Reading the interface of a minibinder for an Acidilobus DUF2283 protein

The starting design is a 94-residue minibinder that lays a strand and three helices against its target, a DUF2283 domain-containing protein from Acidilobus (possibly just one domain of it). All structures and binding outcomes here are computed, not measured.

Target sequence: MQGAGEGYPRKLVIGDINNMWIEYDKQSDTLYIGFSDKEAEESFMLDDGTIVNVSGDELISIVIQNASSRLNL

Starting design: PAEEKFERAIDLLVRMIKKVMNDEEPSEEEREEFKRLMRELQKEYDYVFEIYEGPDGEGGLPFYLEKSDEDGGEPLPAYASKDFLDVLIERANQ

Backbone model:
């Protein structure tokens, strides 16, 4: 199988933005940024614990943990 | 220019995030302008974000703008290789 190396990039687009939403859960300090109404089919966790939800090549939402300390708001 | 639209979209996103984290709601005007800017950007470019997962579970969300090759053109990277979170954090701290 091809691919390989230090990472195999997958290019994502934000599709038709029909419902953008932002939600913050103060109890868990978690910020949600949504770009699409579609259900996510895959989730990726980045090195910093950020979760990226996708459907095919479409970015559905981003979940940022520890948001208050990371964004220094 | 695409860079200016992207910068405005990020500024709007940061403003909306600050409101939500402070128990406020983004205005309808802010949400509509963000959507308009993103739609305009994606009419000119095929890809906005790049995600990858490394061999040790490492990953990133660098983003860049790439014009499709329907005209045989070269990619037009405005913010190539910057991590989305790094950009967001930079703008939030200004």
């Amino acid at each position: 199988m091809q691919g390989a190396g230090e990472g195999y990039p997958r290019k994502l687009v934000i599709g038709d933005i029909n419902n953008m939403w932002i939600e913050y859960d103060k109890q868990s300090d978690t910020l949600y940024i949504g770009f699409s109404d579609k259900e996510a089919e895959e989730s990726f966790m980045l090195d910093d614990g950020t979760i990226v939800n996708v459907s095919g090549d479409e970015l559905i939402s981003i979940v940022i943990q520890n948001a208050s300390s990371r964004l220094n708001l | 220019p695409a860079e200016e639209k992207f910068e405005r979209a990020i500024d709007l996103l940061v403003r909306m995030i600050k409101k939500v984290m402070n128990d406020e709601e983004p205005s309808e005007e802010e949400r509509e302008e963000f959507k308009r800017l993103m739609r305009e950007l994606q009419k000119e470019y095929d890809y906005v974000f790049e995600i990858y997962e490394g061999p040790d579970g490492e990953g990133g969300l660098p983003f860049y703008l790439e014009k499709s090759d329907e005209d045989g053109g070269e990619p037009l990277p405005a913010y190539a290789s910057k991590d989305f979170l790094d950009v967001l954090i930079e703008r939030a701290n200004q």

The binder's first strand pairs with the target's backbone at R10 and L12. Its first helix rests on target I22 and Y24, its second on I14, I17 and M20, and its third on I62 and I64. Every mutation below is in the binder, and each variant is compared with the current lead, the best design up to that point.

Problem: What does K to L at position 35, in the second helix, do?

Solution: Predicted binding is improved, and this variant becomes the current lead. Leucine keeps lysine's contact with target I17 and adds N19, while binder Q42 gains a hydrogen bond to the target's I17 backbone. A nonpolar side chain may settle well beside that isoleucine.

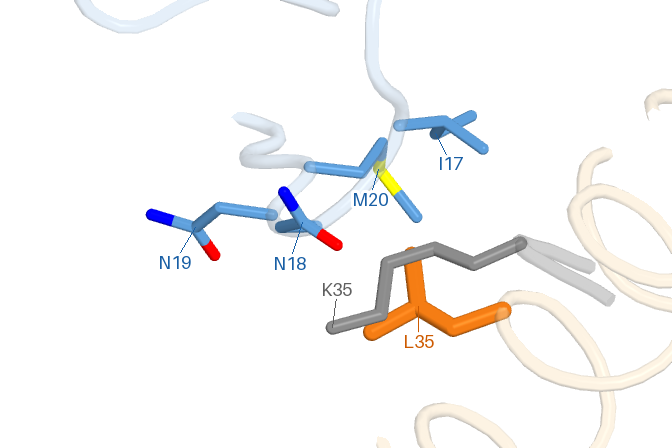
K to L at position 35, with the old side chain gray, the new one orange, and target I17, N18, N19 and M20 blue. These views use one predicted model apiece and draw its polar contacts as dashes; the text follows the consensus of the predictions, so the two can differ.

Problem: What about reversing that, L to K at position 35, along with I to A at position 89 in the third helix?

Solution: Computed binding goes up, making this the current lead. Lysine hydrogen bonds to the backbone of target N18, and alanine nestles against target L71, which isoleucine only grazed. The sole difference from the start is now A89, whose small size may let the helix sit closer.

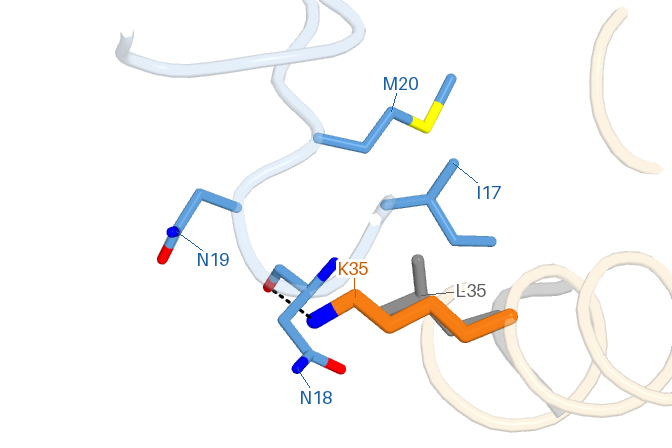
L to K at position 35, beside target I17, N18, N19 and M20.

Problem: How does G to P at position 59, in the second strand, fare?

Solution: It is predicted to be harmless, and the current lead stays. Proline, which has no backbone NH, loses glycine's hydrogen bond to target D47, so that bond seems dispensable.

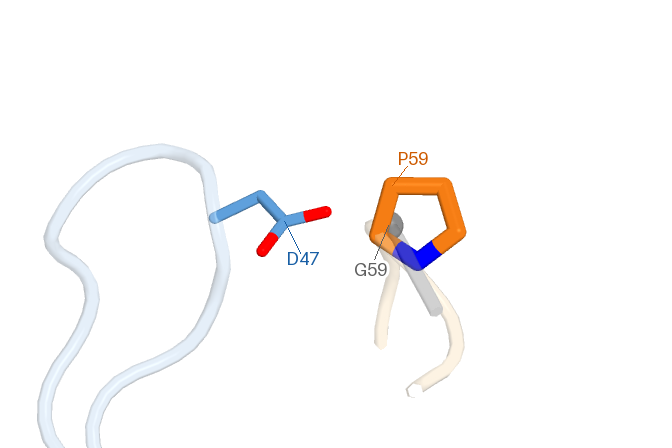
G to P at position 59, near target D47.

Problem: What follows from V to S at position 20, in the first helix?

Solution: Predicted binding is essentially unchanged, so valine remains. It lies against target I22, E23 and Y24, whereas serine just brushes I22 and Y24. That packing apparently contributes little.

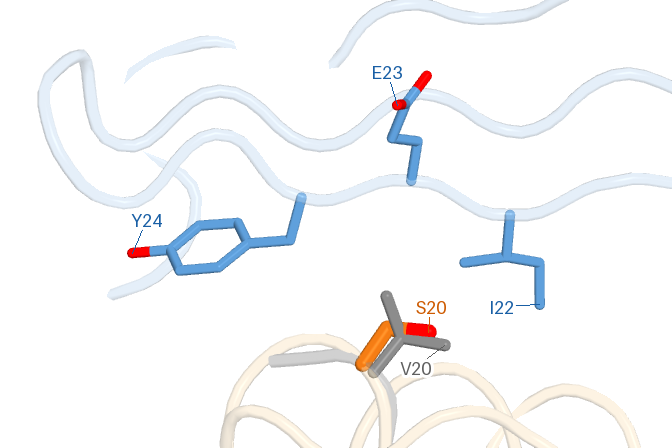
V to S at position 20, with target I22, E23 and Y24.

Problem: What happens with M to I at position 38 and D to E at position 86, in the second and third helices?

Solution: Computed binding goes down. Isoleucine keeps methionine's contact with target I17 but misses I14. Glutamate, despite having the same charge, loses aspartate's salt bridge to target R70, and binder D83 loses its bridge too. Either mutation could be responsible.

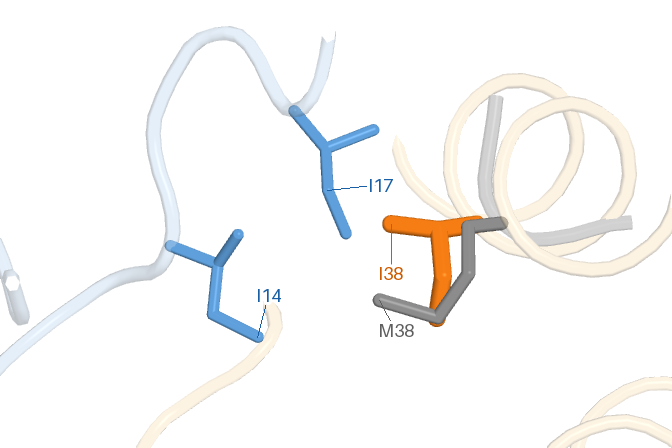
M to I at position 38, beside target I14 and I17.

Problem: How does the third helix take L to D at position 85 with N to F at position 93?

Solution: The pair is predicted to be harmful. Aspartate forms a salt bridge with target R70, but gives up leucine's packing on I64 and sits near the negative D48. Phenylalanine cannot make asparagine's hydrogen bonds to the target backbone at L71 and N72.

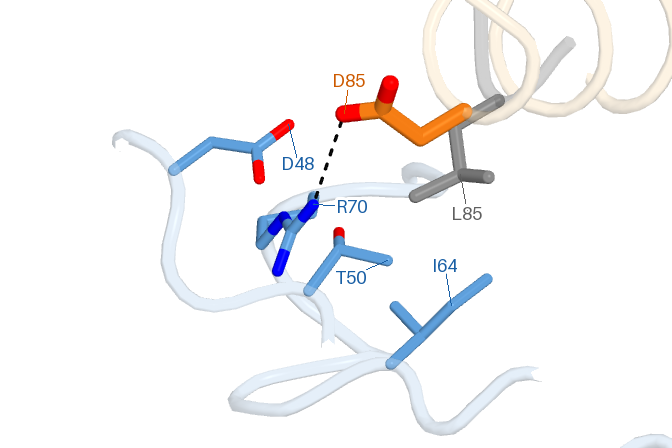
L to D at position 85, among target D48, T50, I64 and R70.

Problem: What comes of V to I at position 48, in the first strand, plus N to S at position 93?

Solution: Predicted binding is reduced. Position 48 trades contact with target K11 for a backbone hydrogen bond to L12. Serine, perhaps too short, loses asparagine's bonds to target L71 and N72, though the two effects cannot be separated.

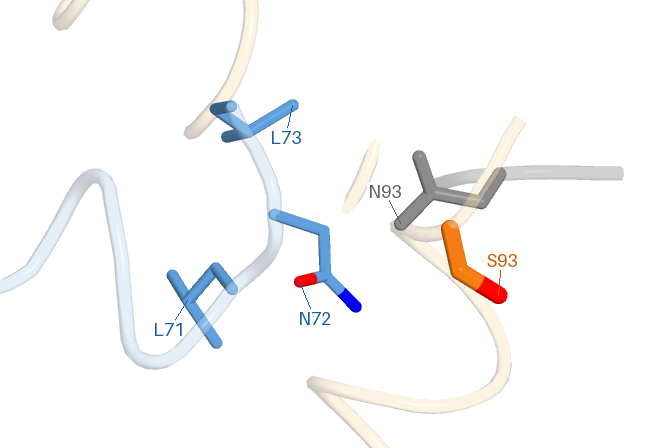
N to S at position 93, near target L71, N72 and L73.

Problem: What if the third helix carries L to F at position 88 and A to I at position 92?

Solution: Computed binding goes down sharply. Phenylalanine, like leucine, hardly meets the target, while isoleucine adds target L71 to alanine's contact with L73. Binder K18 loses target L73 and binder D83 loses target R70, suggesting that the added bulk disturbs the fit nearby.

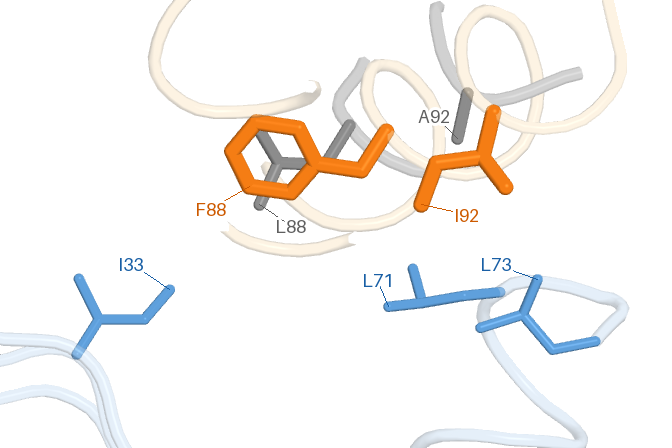
A to I at position 92 and L to F at position 88, with target I33, L71 and L73.

Problem: Where do V to H at position 48 and L to W at position 85 take the design?

Solution: Predicted binding is greatly reduced. Histidine still touches target K11, and tryptophan keeps target I64 while exchanging R70 for I33 and I62. The large ring may strain the fit, or histidine may suit the strand poorly. The contacts alone do not explain so large a drop.

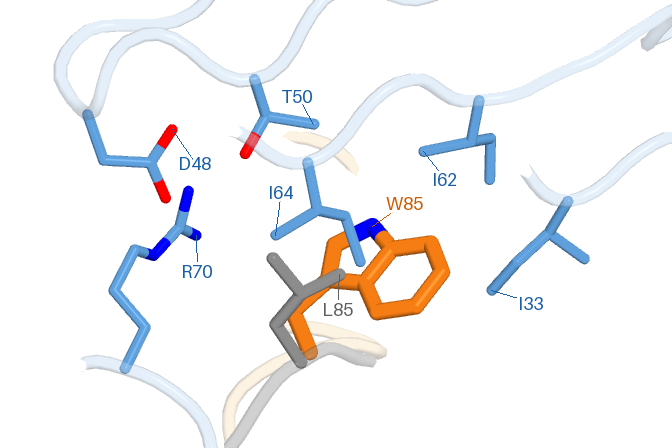
L to W at position 85, with target residues including I33, I62, I64 and R70.

Problem: What does a charge reversal, K to D at position 35, do?

Solution: Computed binding holds about level, and lysine stays. Aspartate only skims target I17 and N18 and loses the backbone hydrogen bond, so lysine's contacts appear optional.

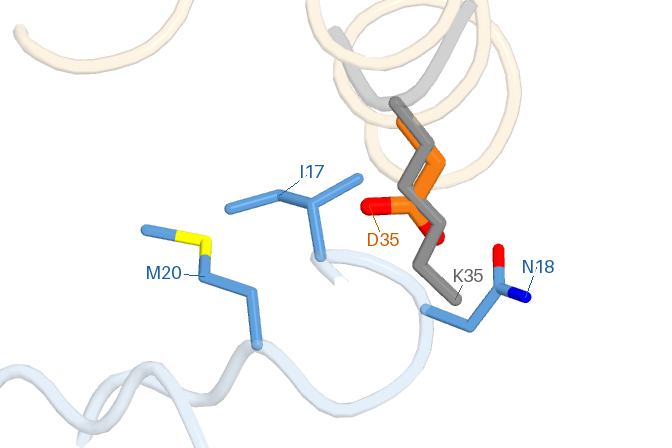
K to D at position 35, near target I17, N18 and M20.

Problem: How about G to W at position 60, in the second strand, with A to T at position 92?

Solution: Together they are predicted to be harmful. Glycine lay at the edge of target L46, and tryptophan finds no lasting partner. Threonine adds a hydrogen bond to the target's L71 backbone, but binder N93 loses its bonds to target L71 and N72, possibly a poor exchange.

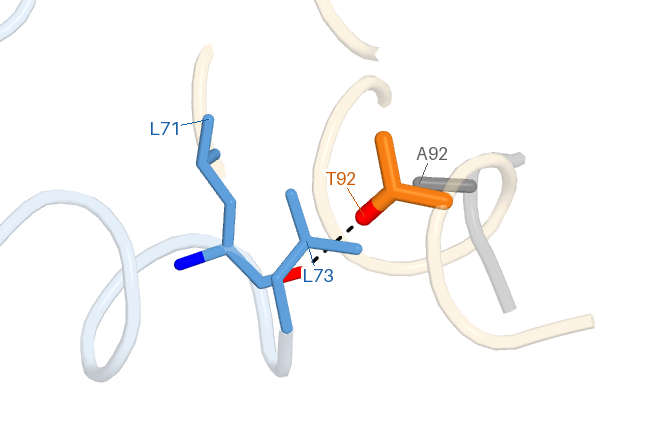
A to T at position 92, beside target L71 and L73.

Problem: What results from M to E at position 21, in the first helix, and L to V at position 85?

Solution: Computed binding goes down. Methionine spans target Y24, L31, A67, S68 and L73, while glutamate keeps only Y24 and L73. Valine holds target I64 but not R70. A charge probably suits methionine's largely nonpolar pocket poorly, although valine may share the blame.

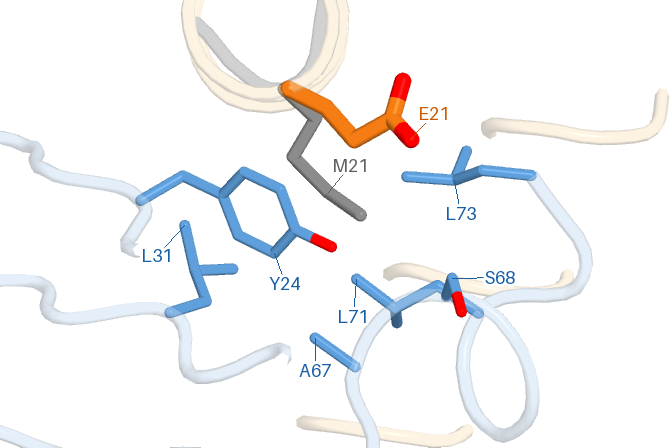
M to E at position 21, among target Y24, L31, A67, S68, L71 and L73.

Problem: How does the first strand take Y to N at position 52 and E to Q at position 53?

Solution: The pair is predicted to be harmless but is not kept. Asparagine loses tyrosine's contact with target P9, and glutamine stays on target F44 without glutamate's salt bridge to R10. Neither lost interaction looks essential.

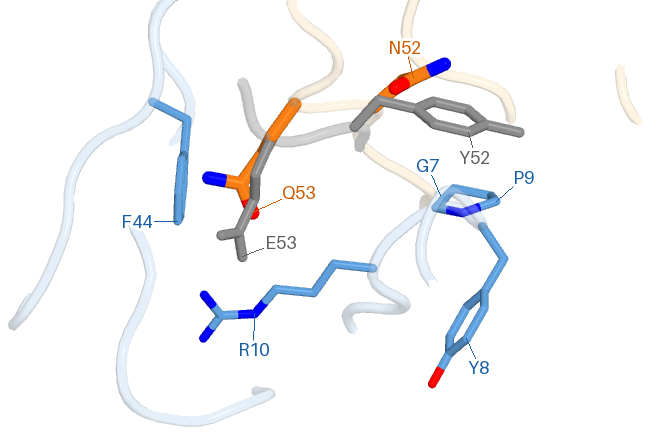
E to Q at position 53 and Y to N at position 52, with target G7, Y8, P9, R10 and F44.

Problem: What is the effect of D to I at position 46, also in the first strand?

Solution: Predicted binding is about the same, so the current lead stands. Both side chains lean on target V13, a contact that seems indifferent to charge.

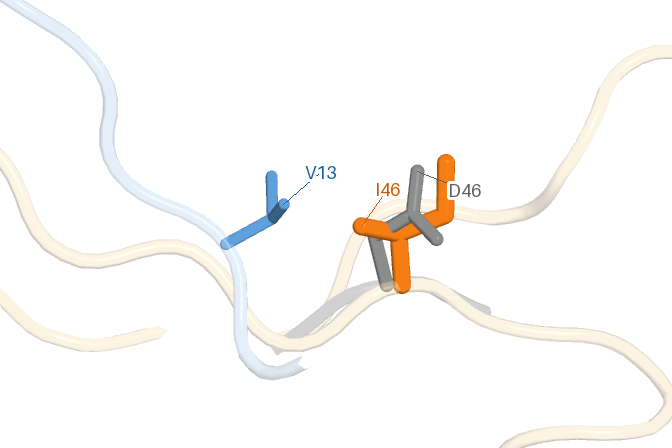
D to I at position 46, next to target V13.

Problem: What happens with A to V at position 89?

Solution: This mutation is predicted to be harmful. Valine still meets target L71, but the salt bridge from binder D83 to target R70 is among the contacts lost elsewhere. Both valine and isoleucine trail alanine here, suggesting little room for a branched side chain.

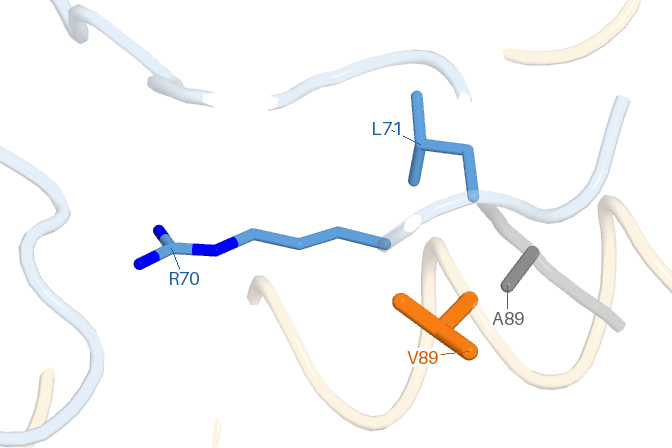
A to V at position 89, beside target R70 and L71.

Problem: What about R to M at position 39, in the second helix, with L to G at position 61, in a loop?

Solution: Predicted binding is reduced. Methionine stays on target I17 but lacks arginine's hydrogen bond to N18. Glycine has no side chain to replace leucine's packing on target L46 and V52. Either loss could matter.

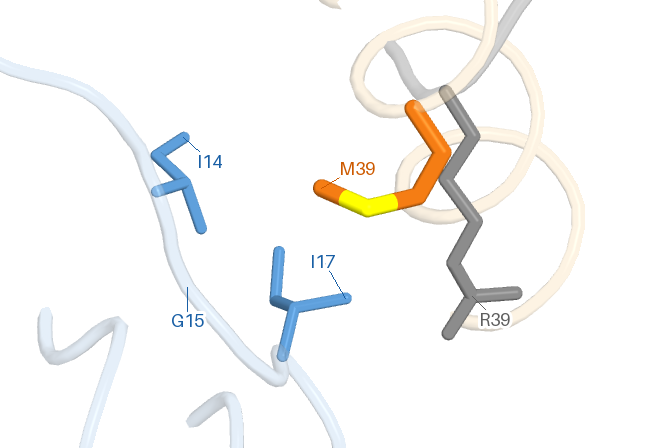
R to M at position 39, with the old binder laid onto the new pose, near target I14, G15 and I17.

Problem: How do I to L at position 51, in the first strand, and A to L at position 92 fare?

Solution: Computed binding goes down. Position 51 keeps its backbone bond to target R10 and its packing on L12 and F44, and adds V52. Position 92 shifts from target L73 to L71, and binder K18 also loses target L73. Crowding at 92 is plausible but is not tested alone.

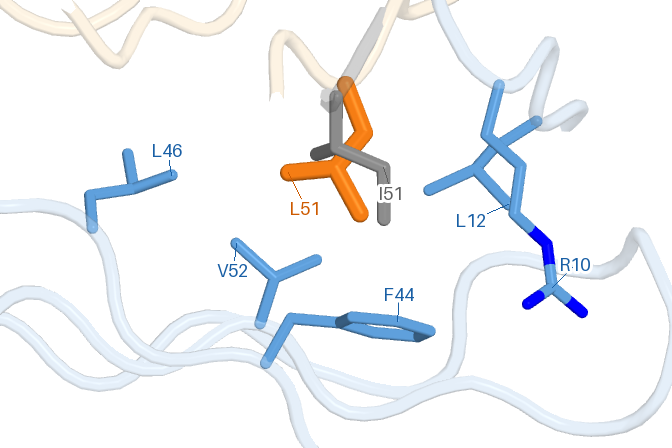
I to L at position 51, among target R10, L12, F44, L46 and V52.

Problem: What does L to V at position 61 do by itself?

Solution: It is predicted to be harmful. The shorter valine scarcely reaches target L46 and V52, where leucine rested. Along with the glycine variant, this suggests that the patch needs leucine's reach.

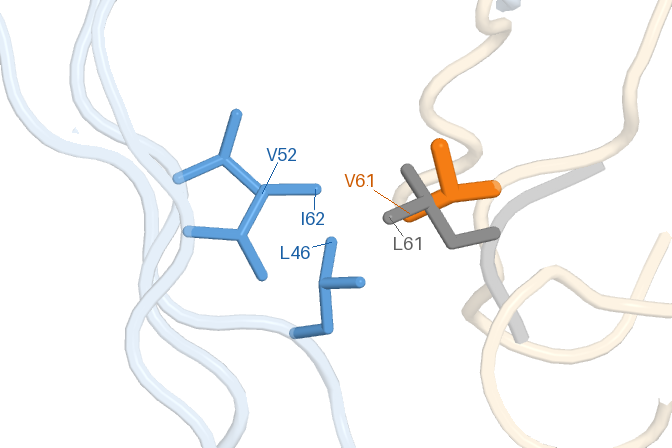
L to V at position 61, near target L46, V52 and I62.

Problem: What comes of Y to V at position 47, in the first strand, with S to A at position 81, in a loop?

Solution: The pair is predicted to be helpful and joins the current lead. Valine keeps tyrosine's backbone bond and packing with target I14, position 81 has no stable target contact either way, and binder F49 gains target I62. Valine's preference for strands may help, but the contacts do not show which mutation matters.

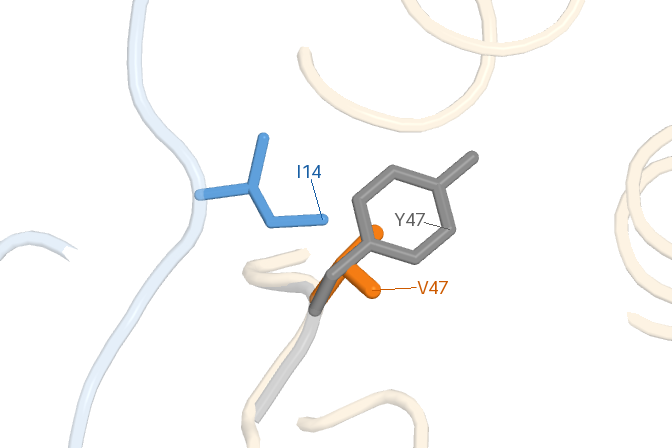
Y to V at position 47, beside target I14.

That variant is the best overall, with predicted binding greatly improved over the start. It carries Y to V at position 47, S to A at position 81 and I to A at position 89.

Final design: PAEEKFERAIDLLVRMIKKVMNDEEPSEEEREEFKRLMRELQKEYDVVFEIYEGPDGEGGLPFYLEKSDEDGGEPLPAYAAKDFLDVLAERANQ

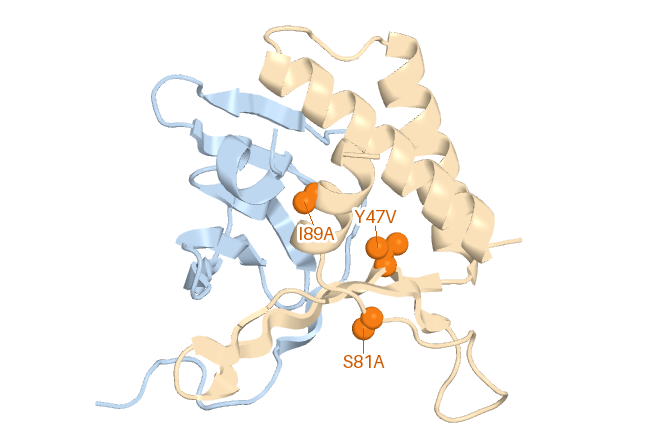
The final complex, with the target pale blue, the binder pale orange and side chains that differ from the start as orange spheres.

For this target, the predictions favor a binder strand whose backbone pairs with target R10, L12 and I14, with nonpolar side chains at binder positions 47, 49 and 51. The clearest side-chain lessons come from single changes: a leucine at 61 long enough to reach the patch around target V52, and a small alanine at 89 against target L71.

Paired mutations suggest, less firmly, keeping the binder's flexible, nonpolar M21 and M38, a medium-sized L85, a small A92, D86 for its salt bridge to target R70, and N93 for its hydrogen bonds to the target backbone. Binder positions 20, 35, 46, 52, 53 and 59 tolerate the changes tried. The predictions disfavor extra bulk along the third helix's contact face, negative charges at 21 or 85, and a shorter side chain at 61.